Side-chain changes in a nanobody against the peptide chaperone PqqD

The target is the pyrroloquinoline quinone biosynthesis peptide chaperone PqqD from Pseudomonadota, possibly one domain of it, with this sequence: MDNESSAPDQPTLHRAFHVNSHYRLQWEEAQQCHVLLYPEGMVRLSATATEILQRCLEPVTLSALVTRLCAAFADAPADVIAQDVEEFVADALQQGWLVDAG
The starting binder is a nanobody of 123 residues, and both chains are numbered sequentially from their first residue: QVQLVESGGGLVQAGGSLRLSCAASGRTSRLYIMAWFRQAPGKEREFVAAVDRWGRTDYADSVKGRFTISRDNAKNTVFLQMNSLKPEDTAVYYCAAGGRISDGEINEERYYWGQGTQVTVSS
All structures and outcomes here are computed, not measured: each effect rests on how a structure prediction model rates the interface.

The first design makes the change Arg53Lys in the second binding loop (CDR2). In simulations of the complex, it is predicted to bind less favorably than the parent, which is kept. In the parent, Arg53 forms a salt bridge with the target's Asp84 and packs against Val80 and Asp84, both in a target helix. Lys53 holds no lasting contact with the target. Lysine has the same positive charge, so charge alone does not seem to be enough here; the broader, flatter end of arginine probably matters too.

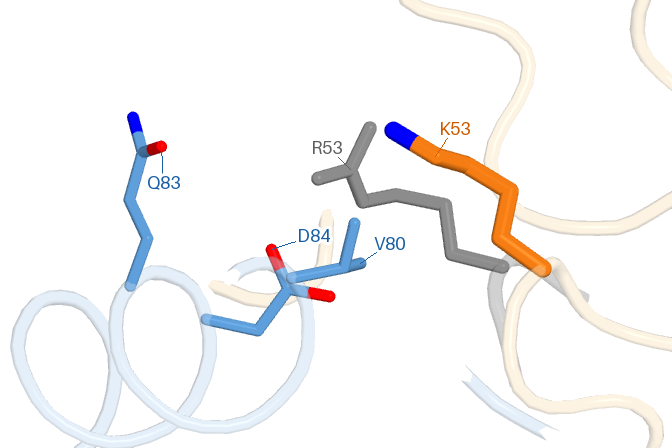
Close-up of Arg53Lys with the old side chain in gray, the new one in orange and the target residues Val80, Gln83 and Asp84 in blue. Throughout, dashed lines are the polar contacts of just the one model drawn; a bond that most other predictions lack is treated as absent in the text.

The next design carries Asp52Tyr, also in CDR2. Its affinity for the target is estimated to be lower than that of the parent, and the change is dropped. Asp52 hydrogen-bonds to the target's Thr48, which lies in a helix. Tyr52 gives up that bond and packs on the neighboring Ala47 instead. The likely reason is size: a large aromatic ring replaces a small side chain that had a polar partner.

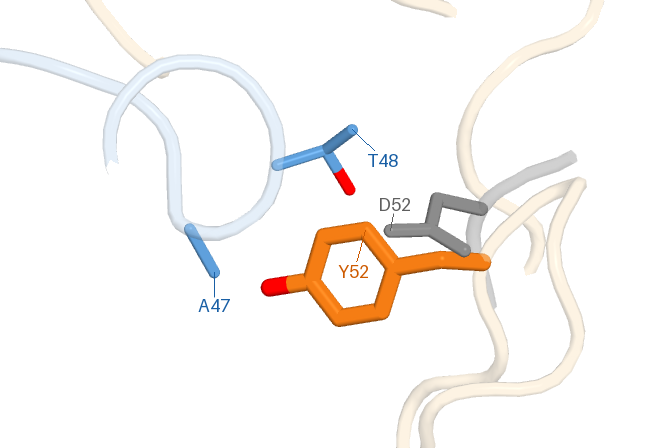
Close-up of Asp52Tyr with target residues Ala47 and Thr48.

Asp103Asn is a change in the third binding loop (CDR3). After it, predicted affinity for the target is reduced, so the parent stays. Asp103 makes only slight contact with the target's Ser46, and Asn103 only slight contact with Trp97. Asparagine is nearly the same size as aspartate but has no charge. With so little contact before or after, the contacts do not explain the loss.

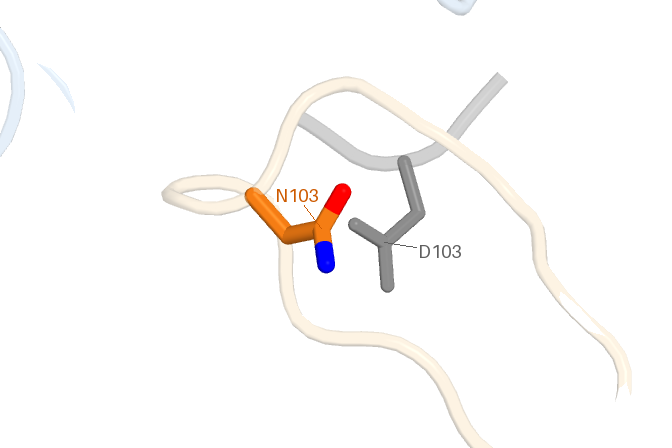
Close-up of Asp103Asn, with the old binder laid onto the new pose; no target residue is close enough to be drawn.

At the same position, the next design has Asp103Trp. Its predicted binding strength seems lower than the parent's, and it is not carried forward. Trp103 reaches much more of the target than Asp103 does, packing on Gln95 and Trp97, and the neighboring Gly104 gains a backbone-to-backbone hydrogen bond with Arg44. The added contacts evidently do not pay for themselves in the prediction, perhaps because so large a side chain strains the loop.

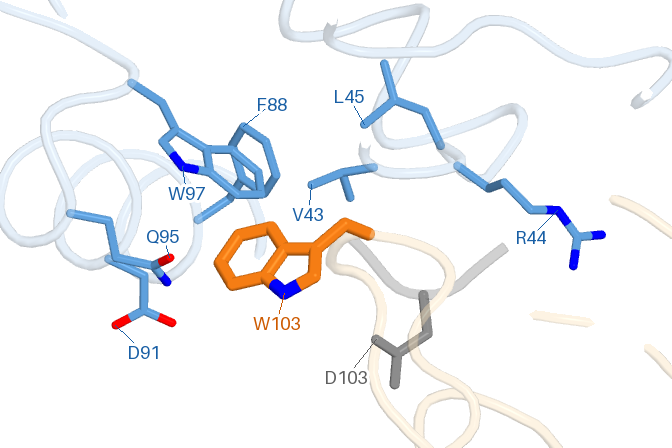
Close-up of Asp103Trp with target residues Val43, Arg44, Leu45, Phe88, Asp91, Gln95 and Trp97.

Two changes come together in the next design, Arg30Thr in the first binding loop (CDR1) and Ile101Thr in CDR3. It is predicted to bind the target far less tightly than the parent, which is retained. Arg30 forms a salt bridge with the target's Glu87 and packs against it. Ile101 packs on Thr48, Ala49, Asp84 and Phe88, and its backbone hydrogen-bonds to Ser46. The model finds no reliable placement for the variant, so its new contacts cannot be read. Threonine has no charge with which to replace the salt bridge and offers less nonpolar surface than isoleucine, but the pair does not show which change costs more.

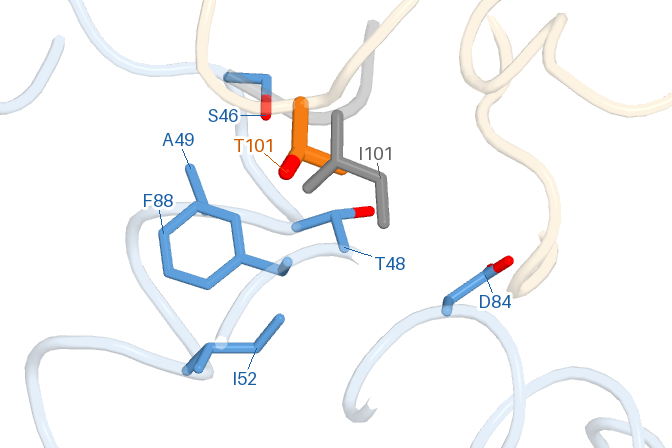
Close-up of Ile101Thr with target residues Ser46, Thr48, Ala49, Ile52, Asp84 and Phe88.

Arg53Leu and Ser102Gly are also made together, one in CDR2 and one in CDR3. The pair yields a binder that is predicted to grip the target far less firmly than the parent, and neither change is kept. Arg53 has its salt bridge with Asp84 and its packing on Val80, while Ser102 packs on the target's Trp97. Again the variant settles into no dependable pose. Leucine cannot pair with the acid at Asp84, which probably contributes, though the share due to Ser102Gly remains unknown.

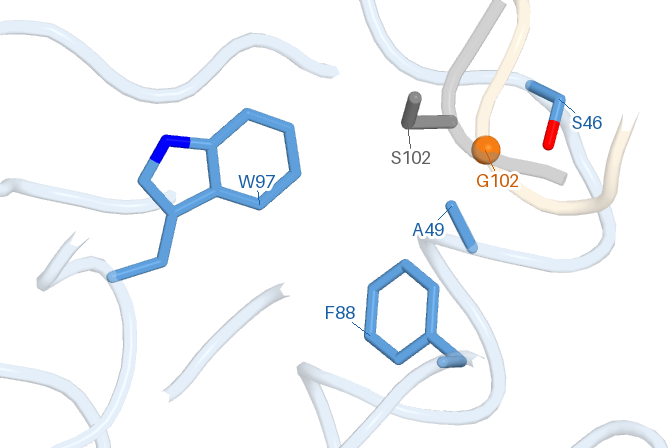
Close-up of Ser102Gly with target residues Ser46, Ala49, Phe88 and Trp97.

Arg30Ser changes the CDR1 arginine on its own. In simulations of the complex, this design is predicted to bind less favorably than the parent, and the arginine stays. Arg30's salt bridge and packing with Glu87 both disappear, and Ser30 keeps no stable contact with the target. Serine is short and uncharged, so the loss of a charge partner for Glu87 is a reasonable explanation.

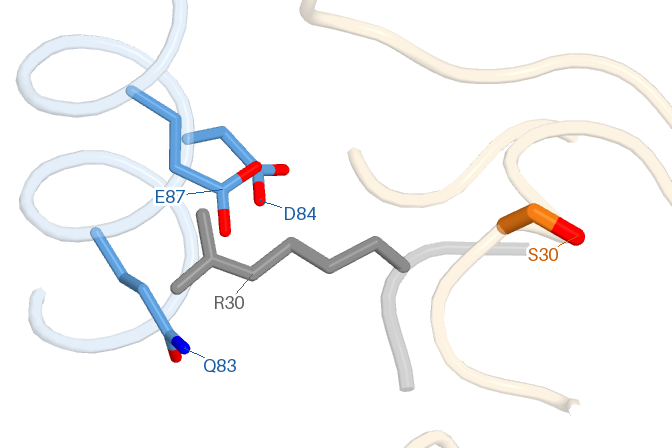
Close-up of Arg30Ser with target residues Gln83, Asp84 and Glu87.

Asp52Thr returns to the CDR2 position where tyrosine was tried. The affinity of this design is estimated to be higher than that of the parent, and it becomes the new parent. The contacts alone would not suggest this: the hydrogen bond from Asp52 to Thr48 is gone, Thr52 only grazes Thr48, and Arg53 no longer packs on Val80. One possible reason is that threonine removes a negative charge facing a target surface rich in acids, without the bulk of tyrosine.

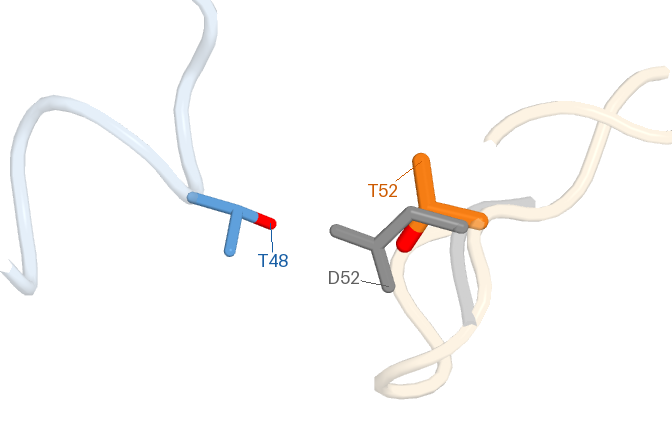
Close-up of Asp52Thr with target residue Thr48.

Ser102Val, in CDR3, is made on this new parent. After it, predicted affinity for the target is greatly reduced, and the serine is restored. Ser102 packs here on the target's Phe88 and Trp97. With Val102 the model gives no trustworthy pose, so there are no new contacts to compare. Valine is bulkier and nonpolar, and it may not fit the space that serine fills.

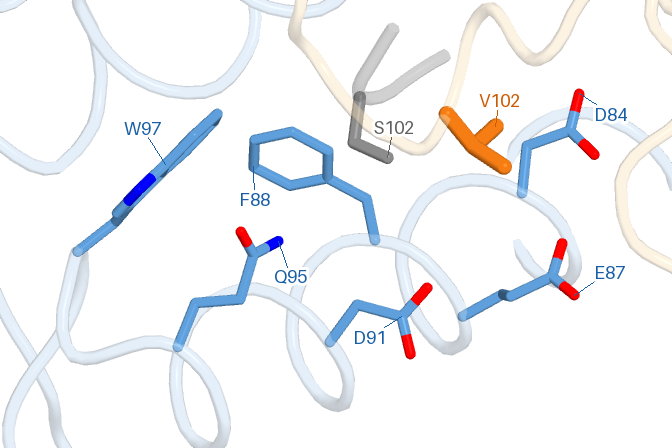
Close-up of Ser102Val with target residues Asp84, Glu87, Phe88, Asp91, Gln95 and Trp97.

Arg56Ile in CDR2 and Ile101Leu in CDR3 are introduced together. Predicted binding strength seems higher than for the parent, and both changes are carried forward. Arg56 packs on the target's Ala47; Ile56 packs on Ala47 and also on Phe73. Leu101 keeps the backbone hydrogen bond to Ser46 and the packing on Asp84 and Phe88, and it trades Thr48 and Ala49 for Glu87. Nearby, Tyr32 now hydrogen-bonds to Glu87 instead of Thr48, Arg53 packs on Val80 again, and Ser102 gains a backbone-to-backbone hydrogen bond with Ser46. A nonpolar side chain plausibly suits Ala47 and Phe73, but the credit belongs to the pair.

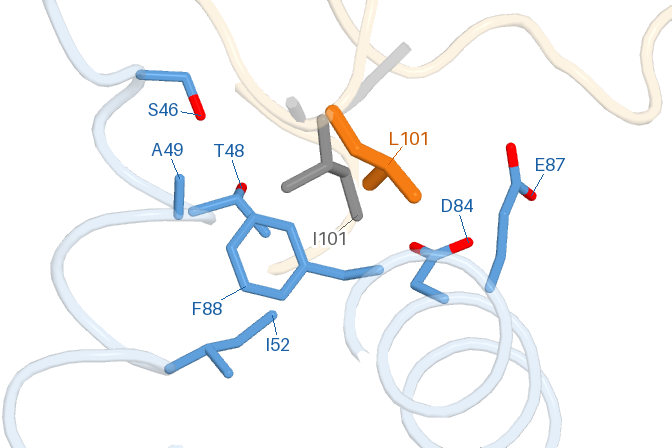
Close-up of Ile101Leu with target residues Ser46, Thr48, Ala49, Ile52, Asp84, Glu87 and Phe88.

Leu101Phe tests an aromatic ring at the same CDR3 position. This design is predicted to bind the target far less tightly than the parent, so leucine remains. Phe101 packs on Thr48 and Asp84 but loses Glu87, Phe88 and the backbone hydrogen bond to Ser46. Ser102 also loses its backbone hydrogen bond with Ser46 and its packing on Trp97, while Ile56 gains only a contact with Thr48. The ring is probably too large for the loop to keep its place along Ser46.

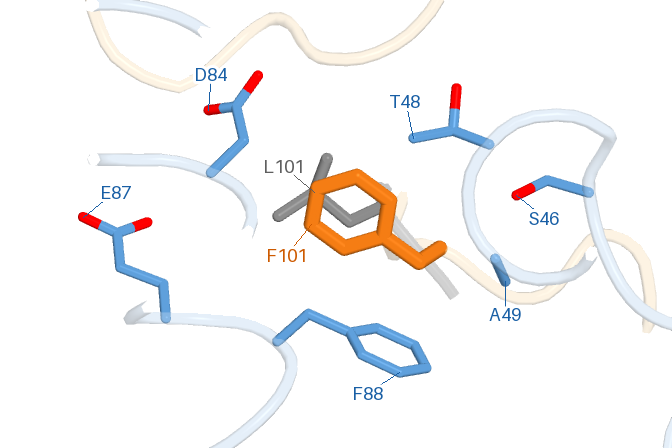
Close-up of Leu101Phe with target residues Ser46, Thr48, Ala49, Asp84, Glu87 and Phe88.

Tyr32Phe in CDR1 and Thr52Ser in CDR2 form the next design. Together they yield a binder predicted to grip the target less firmly than the parent, and both are set aside. Tyr32 hydrogen-bonds to the target's Glu87; Phe32, which has no hydroxyl group, packs on Thr48 and Asp84 instead. Ser52 gains a hydrogen bond to Thr48, where Thr52 made only slight contact. In CDR3, the backbone hydrogen bonds of Leu101 and Ser102 to Ser46 are both lost. Losing the tyrosine hydroxyl may matter, but the two changes are not separated.

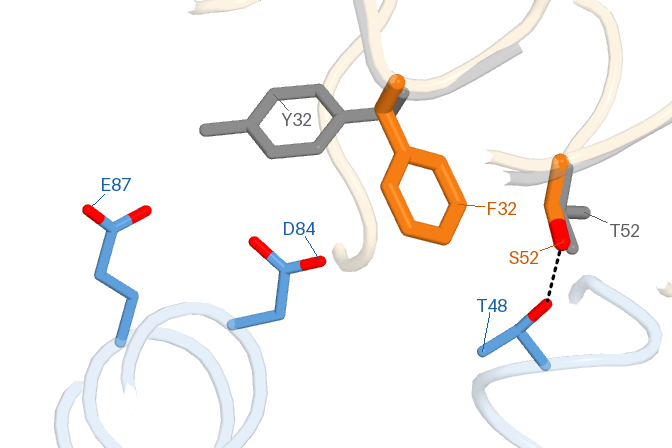
Close-up of Tyr32Phe and Thr52Ser with target residues Thr48, Asp84 and Glu87.

Asp103Pro revisits CDR3. In simulations of the complex, this design is predicted to bind far less favorably than the parent, and it is not adopted. Asp103 makes slight contact with Arg44, Leu45 and Ser46, whereas Pro103 packs on Val43, Leu45 and Trp97. Ser102 gains a hydrogen bond to Asp91 but loses its backbone bond with Ser46. Proline is rigid, which may prevent the loop from running along Ser46 as it does in the parent.

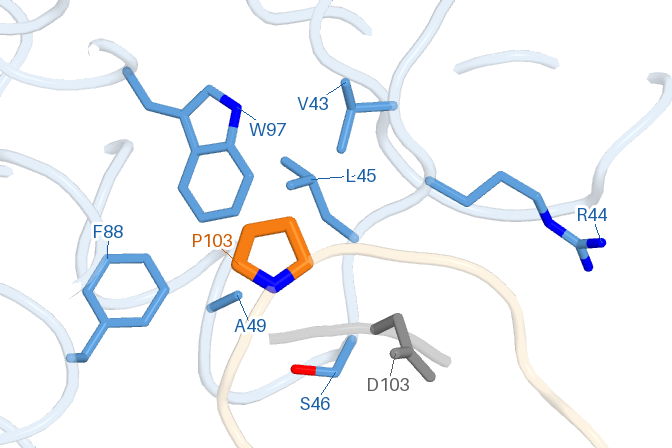
Close-up of Asp103Pro with target residues Val43, Arg44, Leu45, Ser46, Ala49, Phe88 and Trp97.

Asp103Val is another change at this position. Its affinity for the target is estimated to be higher than that of the parent, and it becomes the new parent. Val103 still touches Arg44, Leu45 and Ser46 only lightly, now with Val43 as well, and Gly104 gains a backbone-to-backbone hydrogen bond with Arg44. Tryptophan brought the same bond in an earlier parent without a predicted benefit, so the bond alone is not a full explanation. A modest nonpolar side chain may simply sit more easily than a charged one near Val43 and Leu45.

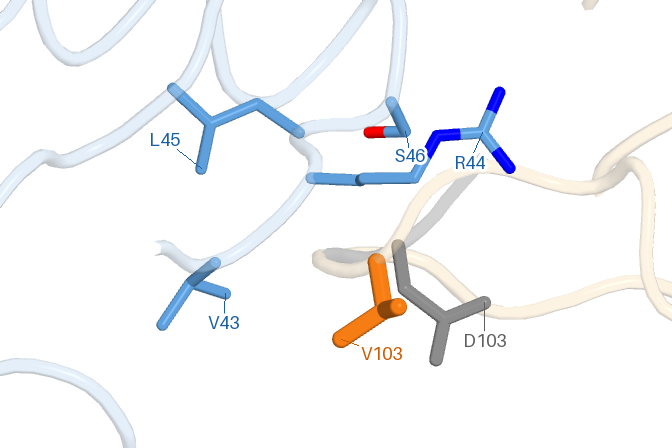
Close-up of Asp103Val with target residues Val43, Arg44, Leu45 and Ser46.

Leu101Met replaces one nonpolar side chain with another of similar size. After it, predicted affinity for the target is greatly reduced, and leucine is kept. Both residues pack on Thr48, Asp84, Glu87 and Phe88, and both make the backbone hydrogen bond to Ser46. The contacts therefore do not explain the drop. Methionine's more flexible chain is one possible factor.

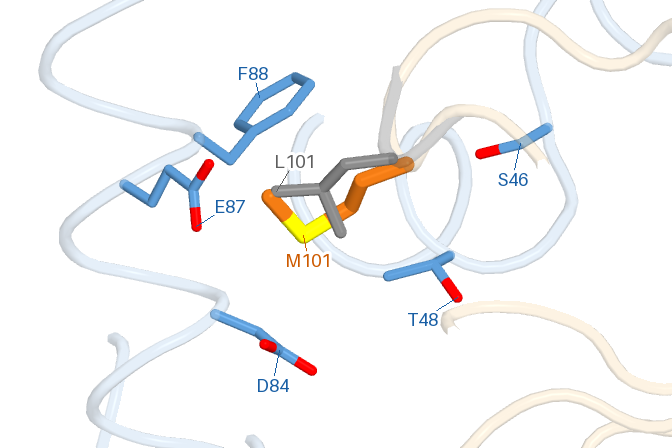
Close-up of Leu101Met with target residues Ser46, Thr48, Asp84, Glu87 and Phe88.

Trp54Leu alters the tryptophan of CDR2. Predicted binding strength seems far lower than for the parent, and the change is rejected. Trp54 packs on Thr48, Ile52, Leu69, Phe73, Ile81, Asp84 and Val85 and hydrogen-bonds to Asp84. No reliable pose emerges for Leu54. Leucine is much smaller and its side chain cannot hydrogen-bond, so it probably leaves much of this site unfilled.

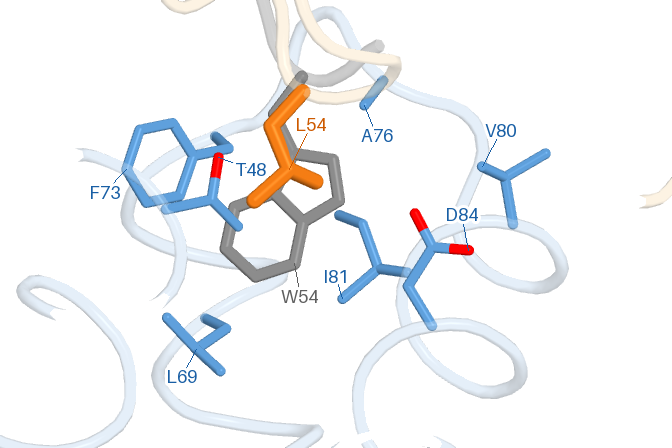
Close-up of Trp54Leu with target residues Thr48, Leu69, Phe73, Ala76, Val80, Ile81 and Asp84.

Trp54Tyr and Leu101Val are made together, in CDR2 and CDR3. The resulting design is predicted to bind the target far less tightly than the parent, which stands. The parent's Trp54 and Leu101 contacts are those already described, and the model places the variant with too little certainty to say what replaces them. Tyrosine is aromatic and polar but smaller than tryptophan, and valine is shorter than leucine. Reduced filling at both positions is a plausible cause, with neither share known.

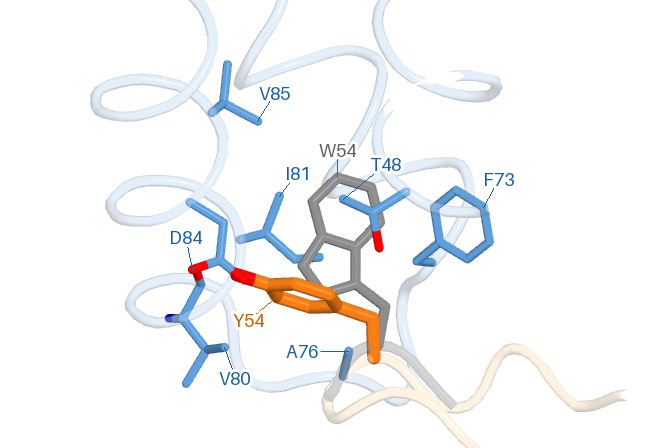
Close-up of Trp54Tyr, with the variant laid onto the earlier design's pose and target residues Thr48, Phe73, Ala76, Val80, Ile81, Asp84 and Val85.

The best design overall is therefore the one carrying Asp52Thr, Arg56Ile, Ile101Leu and Asp103Val, and it is predicted to bind far better than the starting binder: QVQLVESGGGLVQAGGSLRLSCAASGRTSRLYIMAWFRQAPGKEREFVAAVTRWGITDYADSVKGRFTISRDNAKNTVFLQMNSLKPEDTAVYYCAAGGRLSVGEINEERYYWGQGTQVTVSS

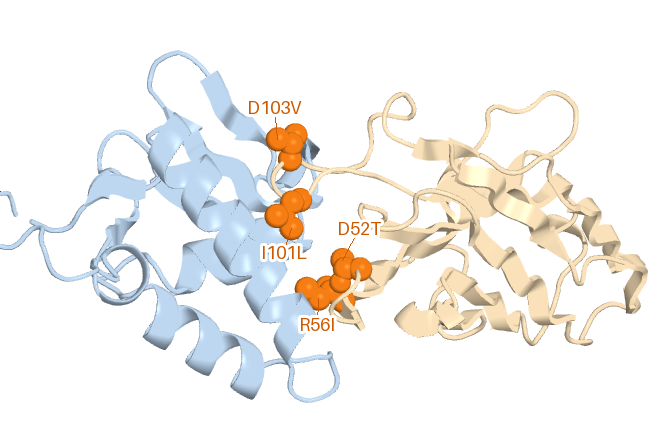
The whole final complex, with the target in pale blue, the binder in pale orange and the side chains that differ from the start as orange spheres.

Taken together, the predictions favor a binder that fills a nonpolar site on this target while answering the acids around it. Trp54 is the center of the interface, set among the target's Ile52, Leu69, Phe73, Ile81 and Val85 and hydrogen-bonded to Asp84. They favor keeping this large aromatic: leucine fares far worse alone, and tyrosine does so in a pair. Position 101 favors leucine, with its backbone bonded to Ser46. Phenylalanine and methionine are each far worse there, while the evidence against threonine and valine, and the gain over isoleucine, come from paired changes.

Around this core, arginine is favored at position 30 to face Glu87 and at position 53 to face Asp84. Serine at 30 and lysine at 53 both do worse, so a positive charge alone is not a safe substitute at 53. Tyr32 appears useful for its hydrogen bond to Glu87, though its one replacement was tested alongside another change. Ser102 is best left small and polar; valine is far worse, and glycine was tried only in a pair.

The remaining positions touch the target more lightly and seem to depend on modest size. At 52, threonine is favored over aspartate and tyrosine is not, while serine was seen only in a pair. At 103, valine is favored, whereas asparagine, tryptophan and proline all lose ground, even where they add contacts. Isoleucine at 56 suits Ala47 and Phe73, with its benefit unproven apart from Leu101. What the predictions advise against is shrinking the tryptophan, replacing Arg30 or Arg53, and adding bulk or stiffness to CDR3 where it runs beside Ser46.